# Binder edits against a JAB domain-containing protein from Bacillales

The target is a JAB domain-containing protein from Bacillales, and the binder is a minibinder of 68 residues.

Target sequence: MVQEVEARYVIRCPEDAAKTAARFIGDDDREVFFVMCLNTKNEVVAVHRCHVGALNMSVVHPREVFKVAILNNAASIIVAHQYPSGNVTPSREDVEITQRLAETGKIIGIEVLDHVIINYKAEYTSLRERGVFLE

Starting binder, the first running best: QEEEVSDEEVERALEELERKAEEIGVSEFDKDAVELLRLAVRRYMERGDKRGLRAAYRAVRKLLERLQ

The structures here are computed, and so are the outcomes: each variant was ranked by its predicted interface, and no affinity was measured.

## A56->F

Change: A56->F, on the binder's third helix. Effect on the binder's predicted hold on the target: looser. The running best stayed as it was.

The old alanine had no steady partner on the target. The phenylalanine that replaced it reached the target's I108 and I110, but only marginally. Elsewhere, the binder's E35 picked up a salt bridge with the target's R63, and even that did not rescue the ranking. A likely reading is one of size: a large aromatic ring was added at the edge of the interface and found very little surface to cover.

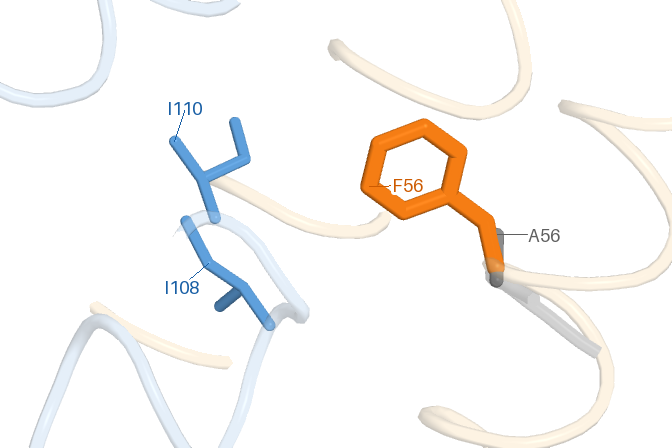
Close-up of A56->F, with the old side chain in gray, the new one in orange and the target's I108 and I110 in blue. Here and below, any dashes link polar atoms that lie close in one sampled model; only those that persist from model to model count as bonds in the text.

## L36->M

When you put L36->M into the binder, predicted affinity for the target falls, and by a lot. The swap was not kept.

L36 sits on the second helix, and in the running best it touched five target residues: R63, F66, K67, I70 and I108. That is a mostly greasy pocket, with the carbon chains of R63 and K67 alongside. Methionine is also nonpolar, so this looks like a mild swap on paper. Yet the model could no longer place the complex with confidence, so there are no reliable new contacts to read. One inference is that the branched shape of leucine fills this spot in a way that methionine's longer, more flexible chain does not.

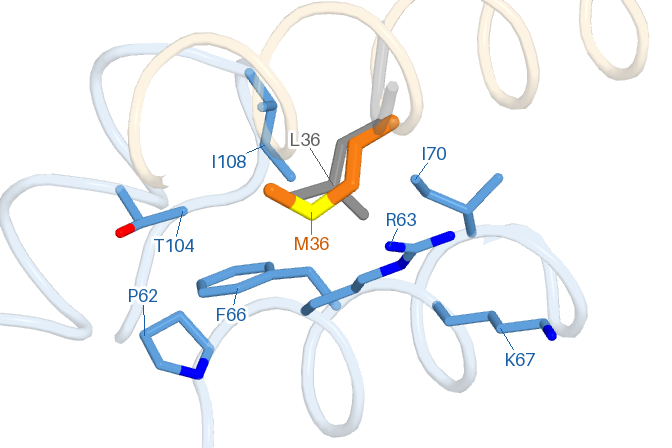
Close-up of L36->M, with the target's P62, R63, F66, K67, I70, T104 and I108 drawn.

## A40->W

A40->W: predicted binding deteriorates sharply versus the running best, which carried on without it.

A40 is one helical turn along from L36, on the same helix, and its small methyl group rested against the target's I70. Tryptophan is the largest side chain there is. With it in place, the predicted arrangement of the two proteins became unreliable. Size is the obvious suspect: a spot where alanine already touches the target probably has no room for a bulky double ring.

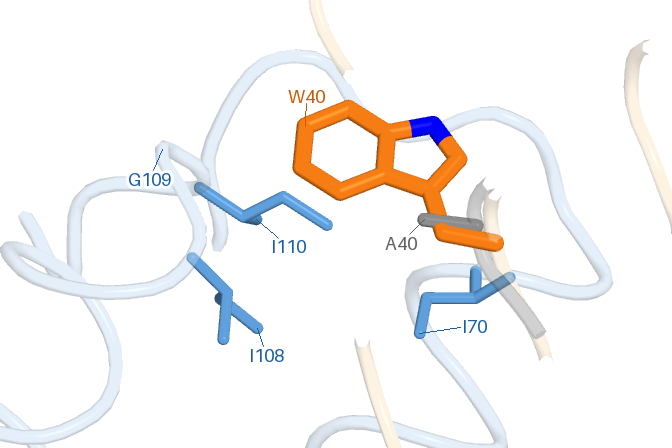
Close-up of A40->W, with the target's I70, I108, G109 and I110 drawn.

## A59->M

Now, when it comes to A59->M, predicted binding to the target gets worse. The running best was unchanged.

A59 is on the third helix, where it made slight contact with the target's I107. Methionine turned that into a solid contact with the same residue, nonpolar against nonpolar. On its own, that sounds like a gain. But the binder's L37, over on the second helix, lost its contact with the target's I108. The longer side chain may have bought its own contact at the expense of a neighbor's, which is a good reason to read the whole interface and not just the edited residue.

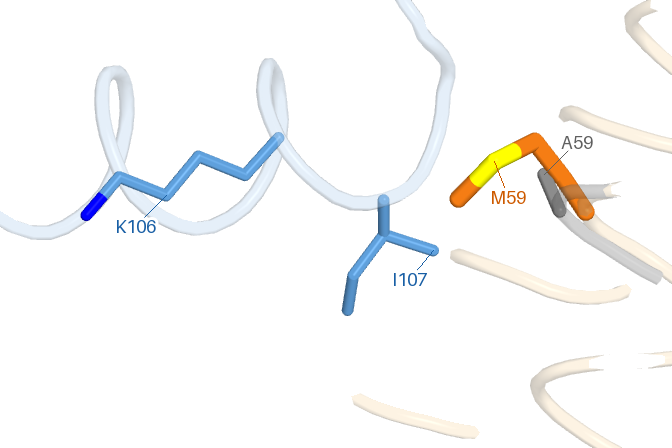
Close-up of A59->M, with the target's K106 and I107 drawn.

## A40->G

Change: A40->G, back on the second helix. Effect on the binder's predicted hold on the target: tighter. This variant became the running best, so G40 was carried forward.

The contacts alone would not have told you so. With the methyl group gone, position 40 only grazed the target's I70. The binder's R47 also lost both its hydrogen bond to the target's N73 and its contact with that residue. Glycine usually makes a helix less stable, too. What does fit is size: tryptophan at this position did badly, and the smallest residue did well, so the helix may simply sit better against the target with less in the way. That is an inference, and the listed contacts don't confirm it.

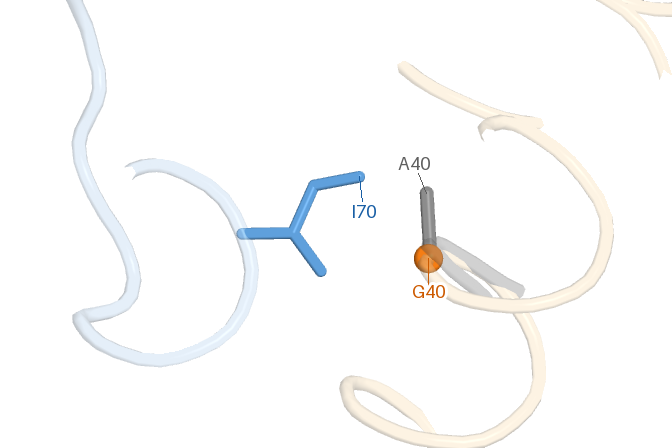
Close-up of A40->G, with the target's I70 drawn.

## A33->Q

When you put A33->Q into the binder, predicted affinity for the target falls a long way. The swap was dropped.

A33 is near the start of the second helix, where it lightly touched the target's I107 and I108. Glutamine made firmer contact with I107 and lost I108. So there was more contact in one place, and a much poorer ranking. The likely trouble is polarity: glutamine brings an amide that wants hydrogen-bonding partners, and the side chains of two isoleucines offer none.

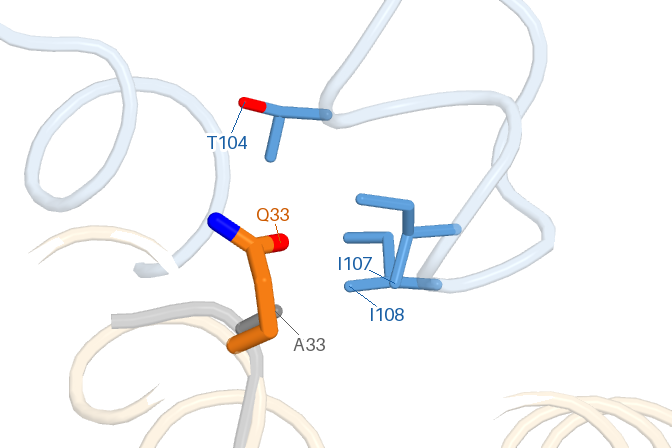
Close-up of A33->Q, with the target's T104, I107 and I108 drawn.

## R66->Q

R66->Q: predicted binding deteriorates versus the running best, which stayed in place.

R66 lies near the end of the third helix, and its contact with the target's I107 was slight. Glutamine, shorter and uncharged, had no steady contact with the target at all. Losing that reach may be part of the story, but the original contact was so light that it hardly accounts for the drop by itself.

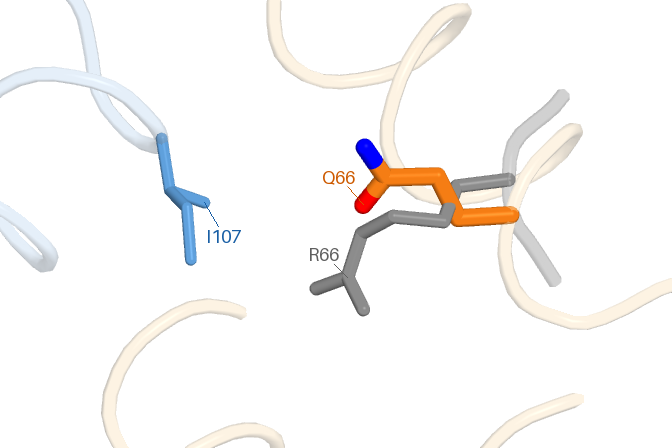
Close-up of R66->Q, with the target's I107 drawn.

## L39->A / R66->D

Now, when it comes to L39->A / R66->D, predicted binding to the target gets far worse. Neither swap was kept.

L39, on the second helix, had been in contact with the target's K67 and I70, while R66 had its light touch on I107. With both changed, the model gave no dependable placement of the binder. Cutting leucine down to alanine removes nonpolar surface, and turning arginine into aspartate reverses a charge. Either could hurt. R66->Q had already ranked worse alone, but L39->A was not tried by itself, so the damage can't be divided between them.

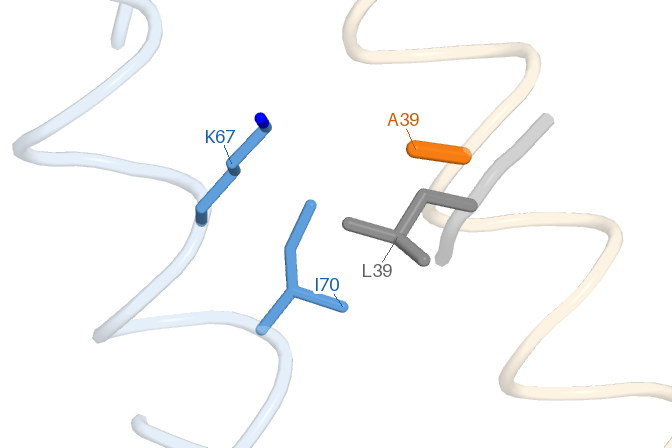
Close-up of L39->A, with the target's K67 and I70 drawn.

## D32->S

Change: D32->S, on the second helix. Effect on the binder's predicted hold on the target: much looser. The running best kept its aspartate.

D32 sat against the target's R63, and in the starting design the two were modelled as a salt bridge. Serine only just reached R63. The binder's R51 did gain a contact with the target's T40, but that was no compensation. The chemistry here is plain: aspartate is negative, arginine is positive, and serine has no charge to offer. Losing that attraction probably explains much of the fall.

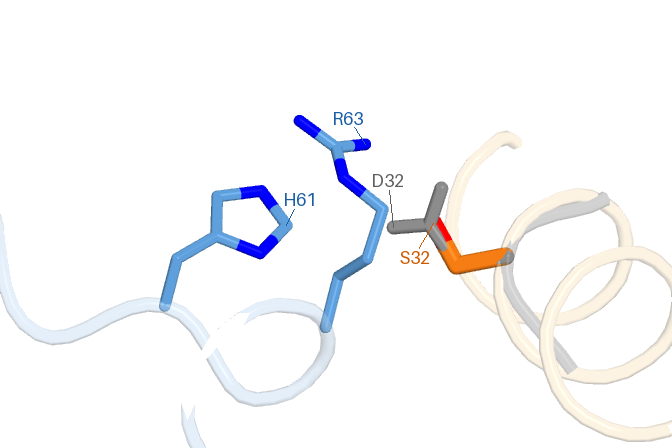
Close-up of D32->S, with the target's H61 and R63 drawn.

## A55->S

When you put A55->S into the binder, predicted affinity for the target holds. It ranked about the same, and the running best was left alone.

A55 is on the third helix, just touching the target's G109. Serine's hydroxyl formed a hydrogen bond to the backbone of G109. You might expect that to count for something, and in this ranking it didn't. Perhaps the new bond only repaid the cost of taking a polar group out of water, but the contacts can't settle that.

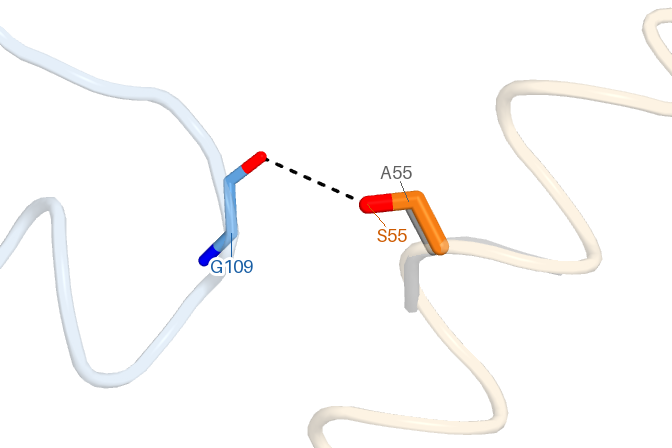
Close-up of A55->S, with the target's G109 drawn.

## D32->W

D32->W: predicted binding deteriorates heavily versus the running best, and the aspartate stayed.

This is the R63 position again. Tryptophan is big, aromatic and uncharged, and with it the predicted complex lost its confident arrangement. As with serine, the negative charge facing the target's arginine was gone. Here there was a great deal of added bulk as well, so charge and size may both have contributed.

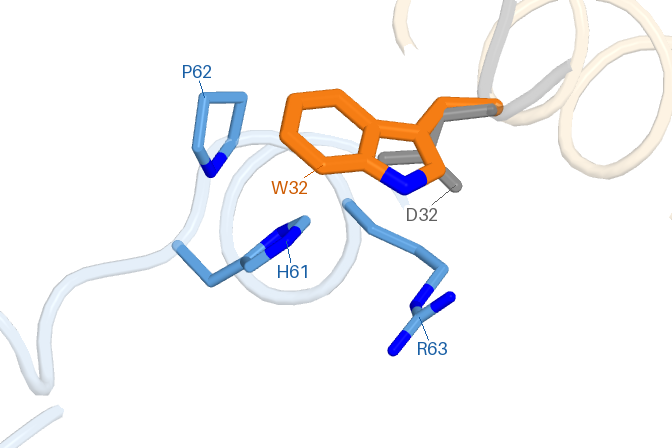
Close-up of D32->W, with the target's H61, P62 and R63 drawn.

## R43->Y

Now, when it comes to R43->Y, predicted binding to the target gets better. Y43 joined G40 in the running best.

R43 is on the second helix, where it lay against the target's I70 and L71 and hydrogen-bonded to the backbone of L71. Tyrosine did all of the same things: same two neighbors, same backbone bond. So the list of contacts doesn't separate the two. The difference may lie in their character. An aromatic ring is probably happier against isoleucine and leucine than a charged arginine is, and tyrosine's hydroxyl still allows a hydrogen bond.

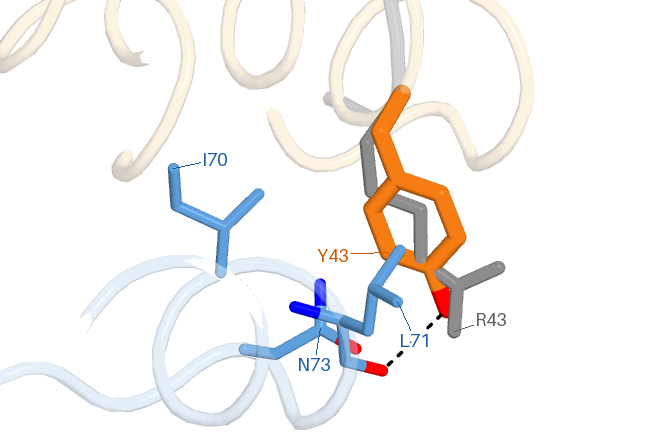
Close-up of R43->Y, with the target's I70, L71 and N73 drawn.

## L37->A / L63->V

Change: L37->A / L63->V, one on the second helix and one on the third. Effect on the binder's predicted hold on the target: much looser. Both leucines stayed.

L37 had been in contact with the target's I108, and L63 with I107. After the swaps, both contacts were faint. The binder's R51 also came away from the target's A75. There were gains: the side chain of Y44 hydrogen-bonded to the backbone of I70, and R66 settled against I107. They were not enough. Both swaps shrink a nonpolar side chain facing an isoleucine, which probably costs buried greasy surface, but the pair doesn't tell you which one mattered more.

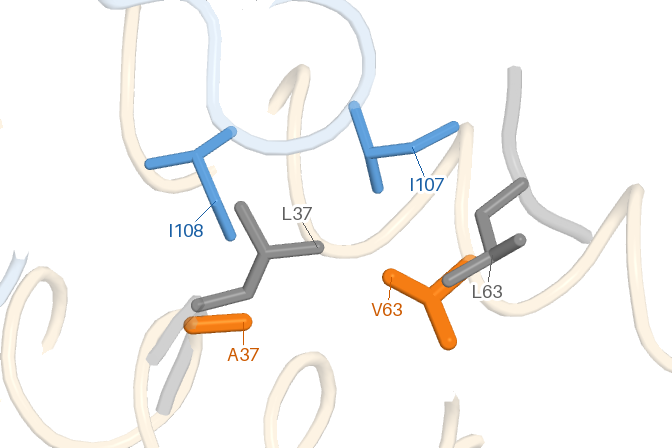
Close-up of L37->A / L63->V, with the target's I107 and I108 drawn.

## L37->F

When you put L37->F into the binder, predicted affinity for the target falls steeply. The running best kept L37.

Here the swap at position 37 went the other way in size. Leucine had been resting on the target's I108. Phenylalanine is just as nonpolar, but larger and flat, and the model could not settle on a trustworthy complex. Since the greasy character was preserved, shape and size are the likelier problem.

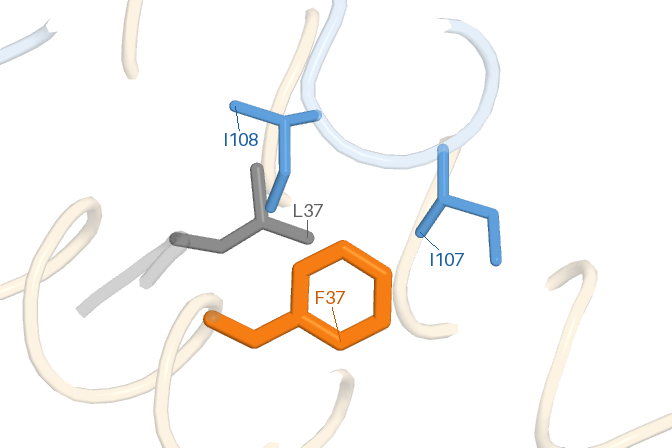
Close-up of L37->F, with the target's I107 and I108 drawn.

## Y43->H / D49->V

Y43->H / D49->V: predicted binding improves over the running best. Both swaps were carried forward.

H43 stayed against the target's I70 and L71. Its backbone-directed hydrogen bond moved from L71 to I70, and it gained another hydrogen bond, to N73. Meanwhile position 49, in the loop after the second helix, changed its relationship with that same N73: aspartate had hydrogen-bonded to it, and valine simply lay against it. Histidine is both aromatic and polar, which plausibly suits a spot with greasy neighbors and hydrogen-bonding groups side by side. But the swaps came together, so the gain belongs to the pair.

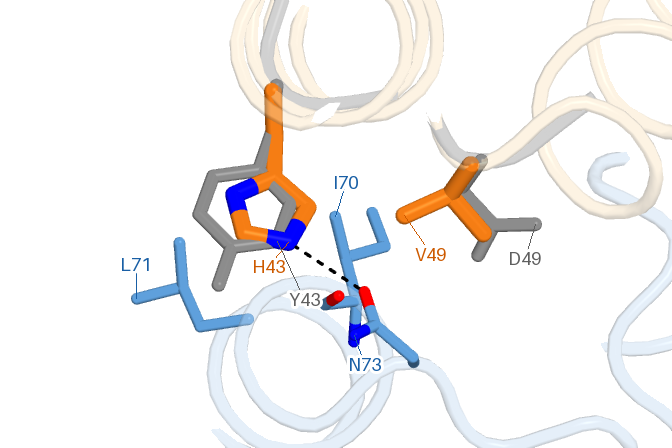
Close-up of Y43->H / D49->V, with the target's I70, L71 and N73 drawn.

## F29->E

Now, when it comes to F29->E, predicted binding to the target stays about where it was. The running best kept its phenylalanine.

F29, at the start of the second helix, touched the target's E103, T104 and I107. Glutamate held on to none of them, and it put a negative charge in the neighborhood of the target's E103. The binder's A33 did move into firmer contact with I107, which may have made up some of the loss. The other inference is that F29's contacts, though easy to see, contributed little to the ranking.

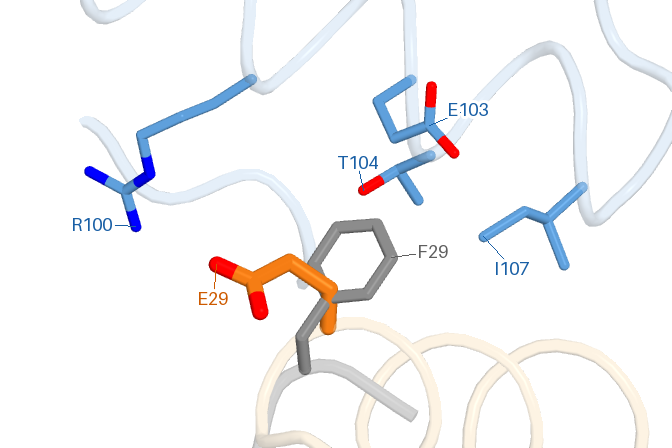
Close-up of F29->E, with the target's R100, E103, T104 and I107 drawn.

## A33->V

Change: A33->V, on the second helix. Effect on the binder's predicted hold on the target: neither tighter nor looser, near enough. The running best stood.

Valine touched the target's I107 and I108 as lightly as alanine had, and the binder's L63 lost its contact with I107. Glutamine at this position had done very badly, while valine, also small and nonpolar, was tolerated. That fits the idea that polarity was the problem with glutamine.

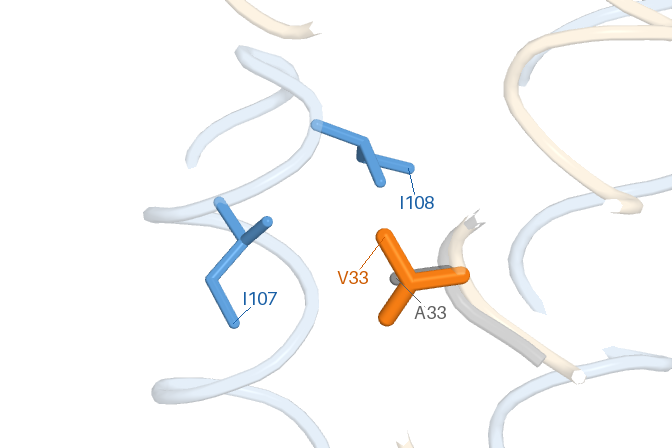
Close-up of A33->V, with the target's I107 and I108 drawn.

## The overall best

The best design was therefore the one carrying A40->G, R43->H (reached by way of tyrosine) and D49->V. It was predicted to be far better than the starting design, with a confidently modelled interface.

Final binder: QEEEVSDEEVERALEELERKAEEIGVSEFDKDAVELLRLGVRHYMERGVKRGLRAAYRAVRKLLERLQ

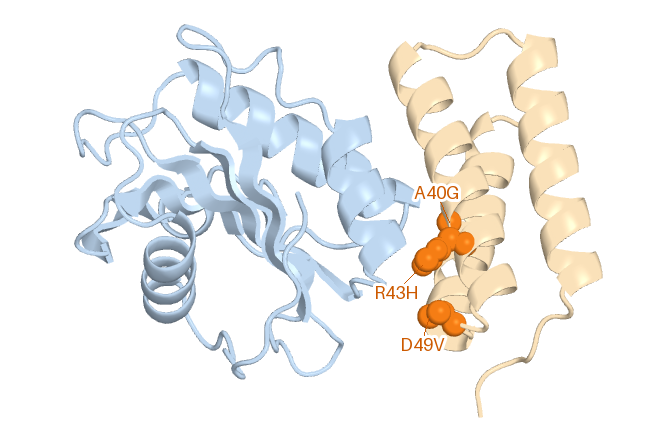
The whole final complex, with the target in pale blue, the binder in pale orange and the side chains that differ from the start as orange spheres.

## What this target wants from a binder

The predictions favor a second helix that does most of the work. At its center, L36 covers the target's R63, F66, K67, I70 and I108, and even methionine was a poor substitute. L37 faces I108 and wants to stay leucine: phenylalanine failed there, and alanine failed too, though alongside L63->V. L39 sits on K67 and I70, and leucine is the safe choice, with the caveat that its alanine swap was only tried together with R66->D.

Position 32 needs a negative charge for the target's R63. Neither serine nor tryptophan could stand in for aspartate.

Position 40 should be tiny. Glycine was favored over alanine, and tryptophan was ruinous.

Position 43 favors an aromatic side chain that can also hydrogen-bond, next to I70, L71 and N73. Tyrosine improved on arginine, and histidine went further in company with valine at 49.

Along the target's I107 and I108, keep position 33 small and nonpolar, and avoid glutamine. On the third helix, the predictions favor leaving A56 and A59 small and R66 as arginine. A55 can become serine without apparent gain or harm, and F29 looks more replaceable than its contacts suggest.

Above all, don't judge a swap by its own new contacts. A59->M and A33->Q both gained contact and ranked worse, while A40->G lost contact and ranked better.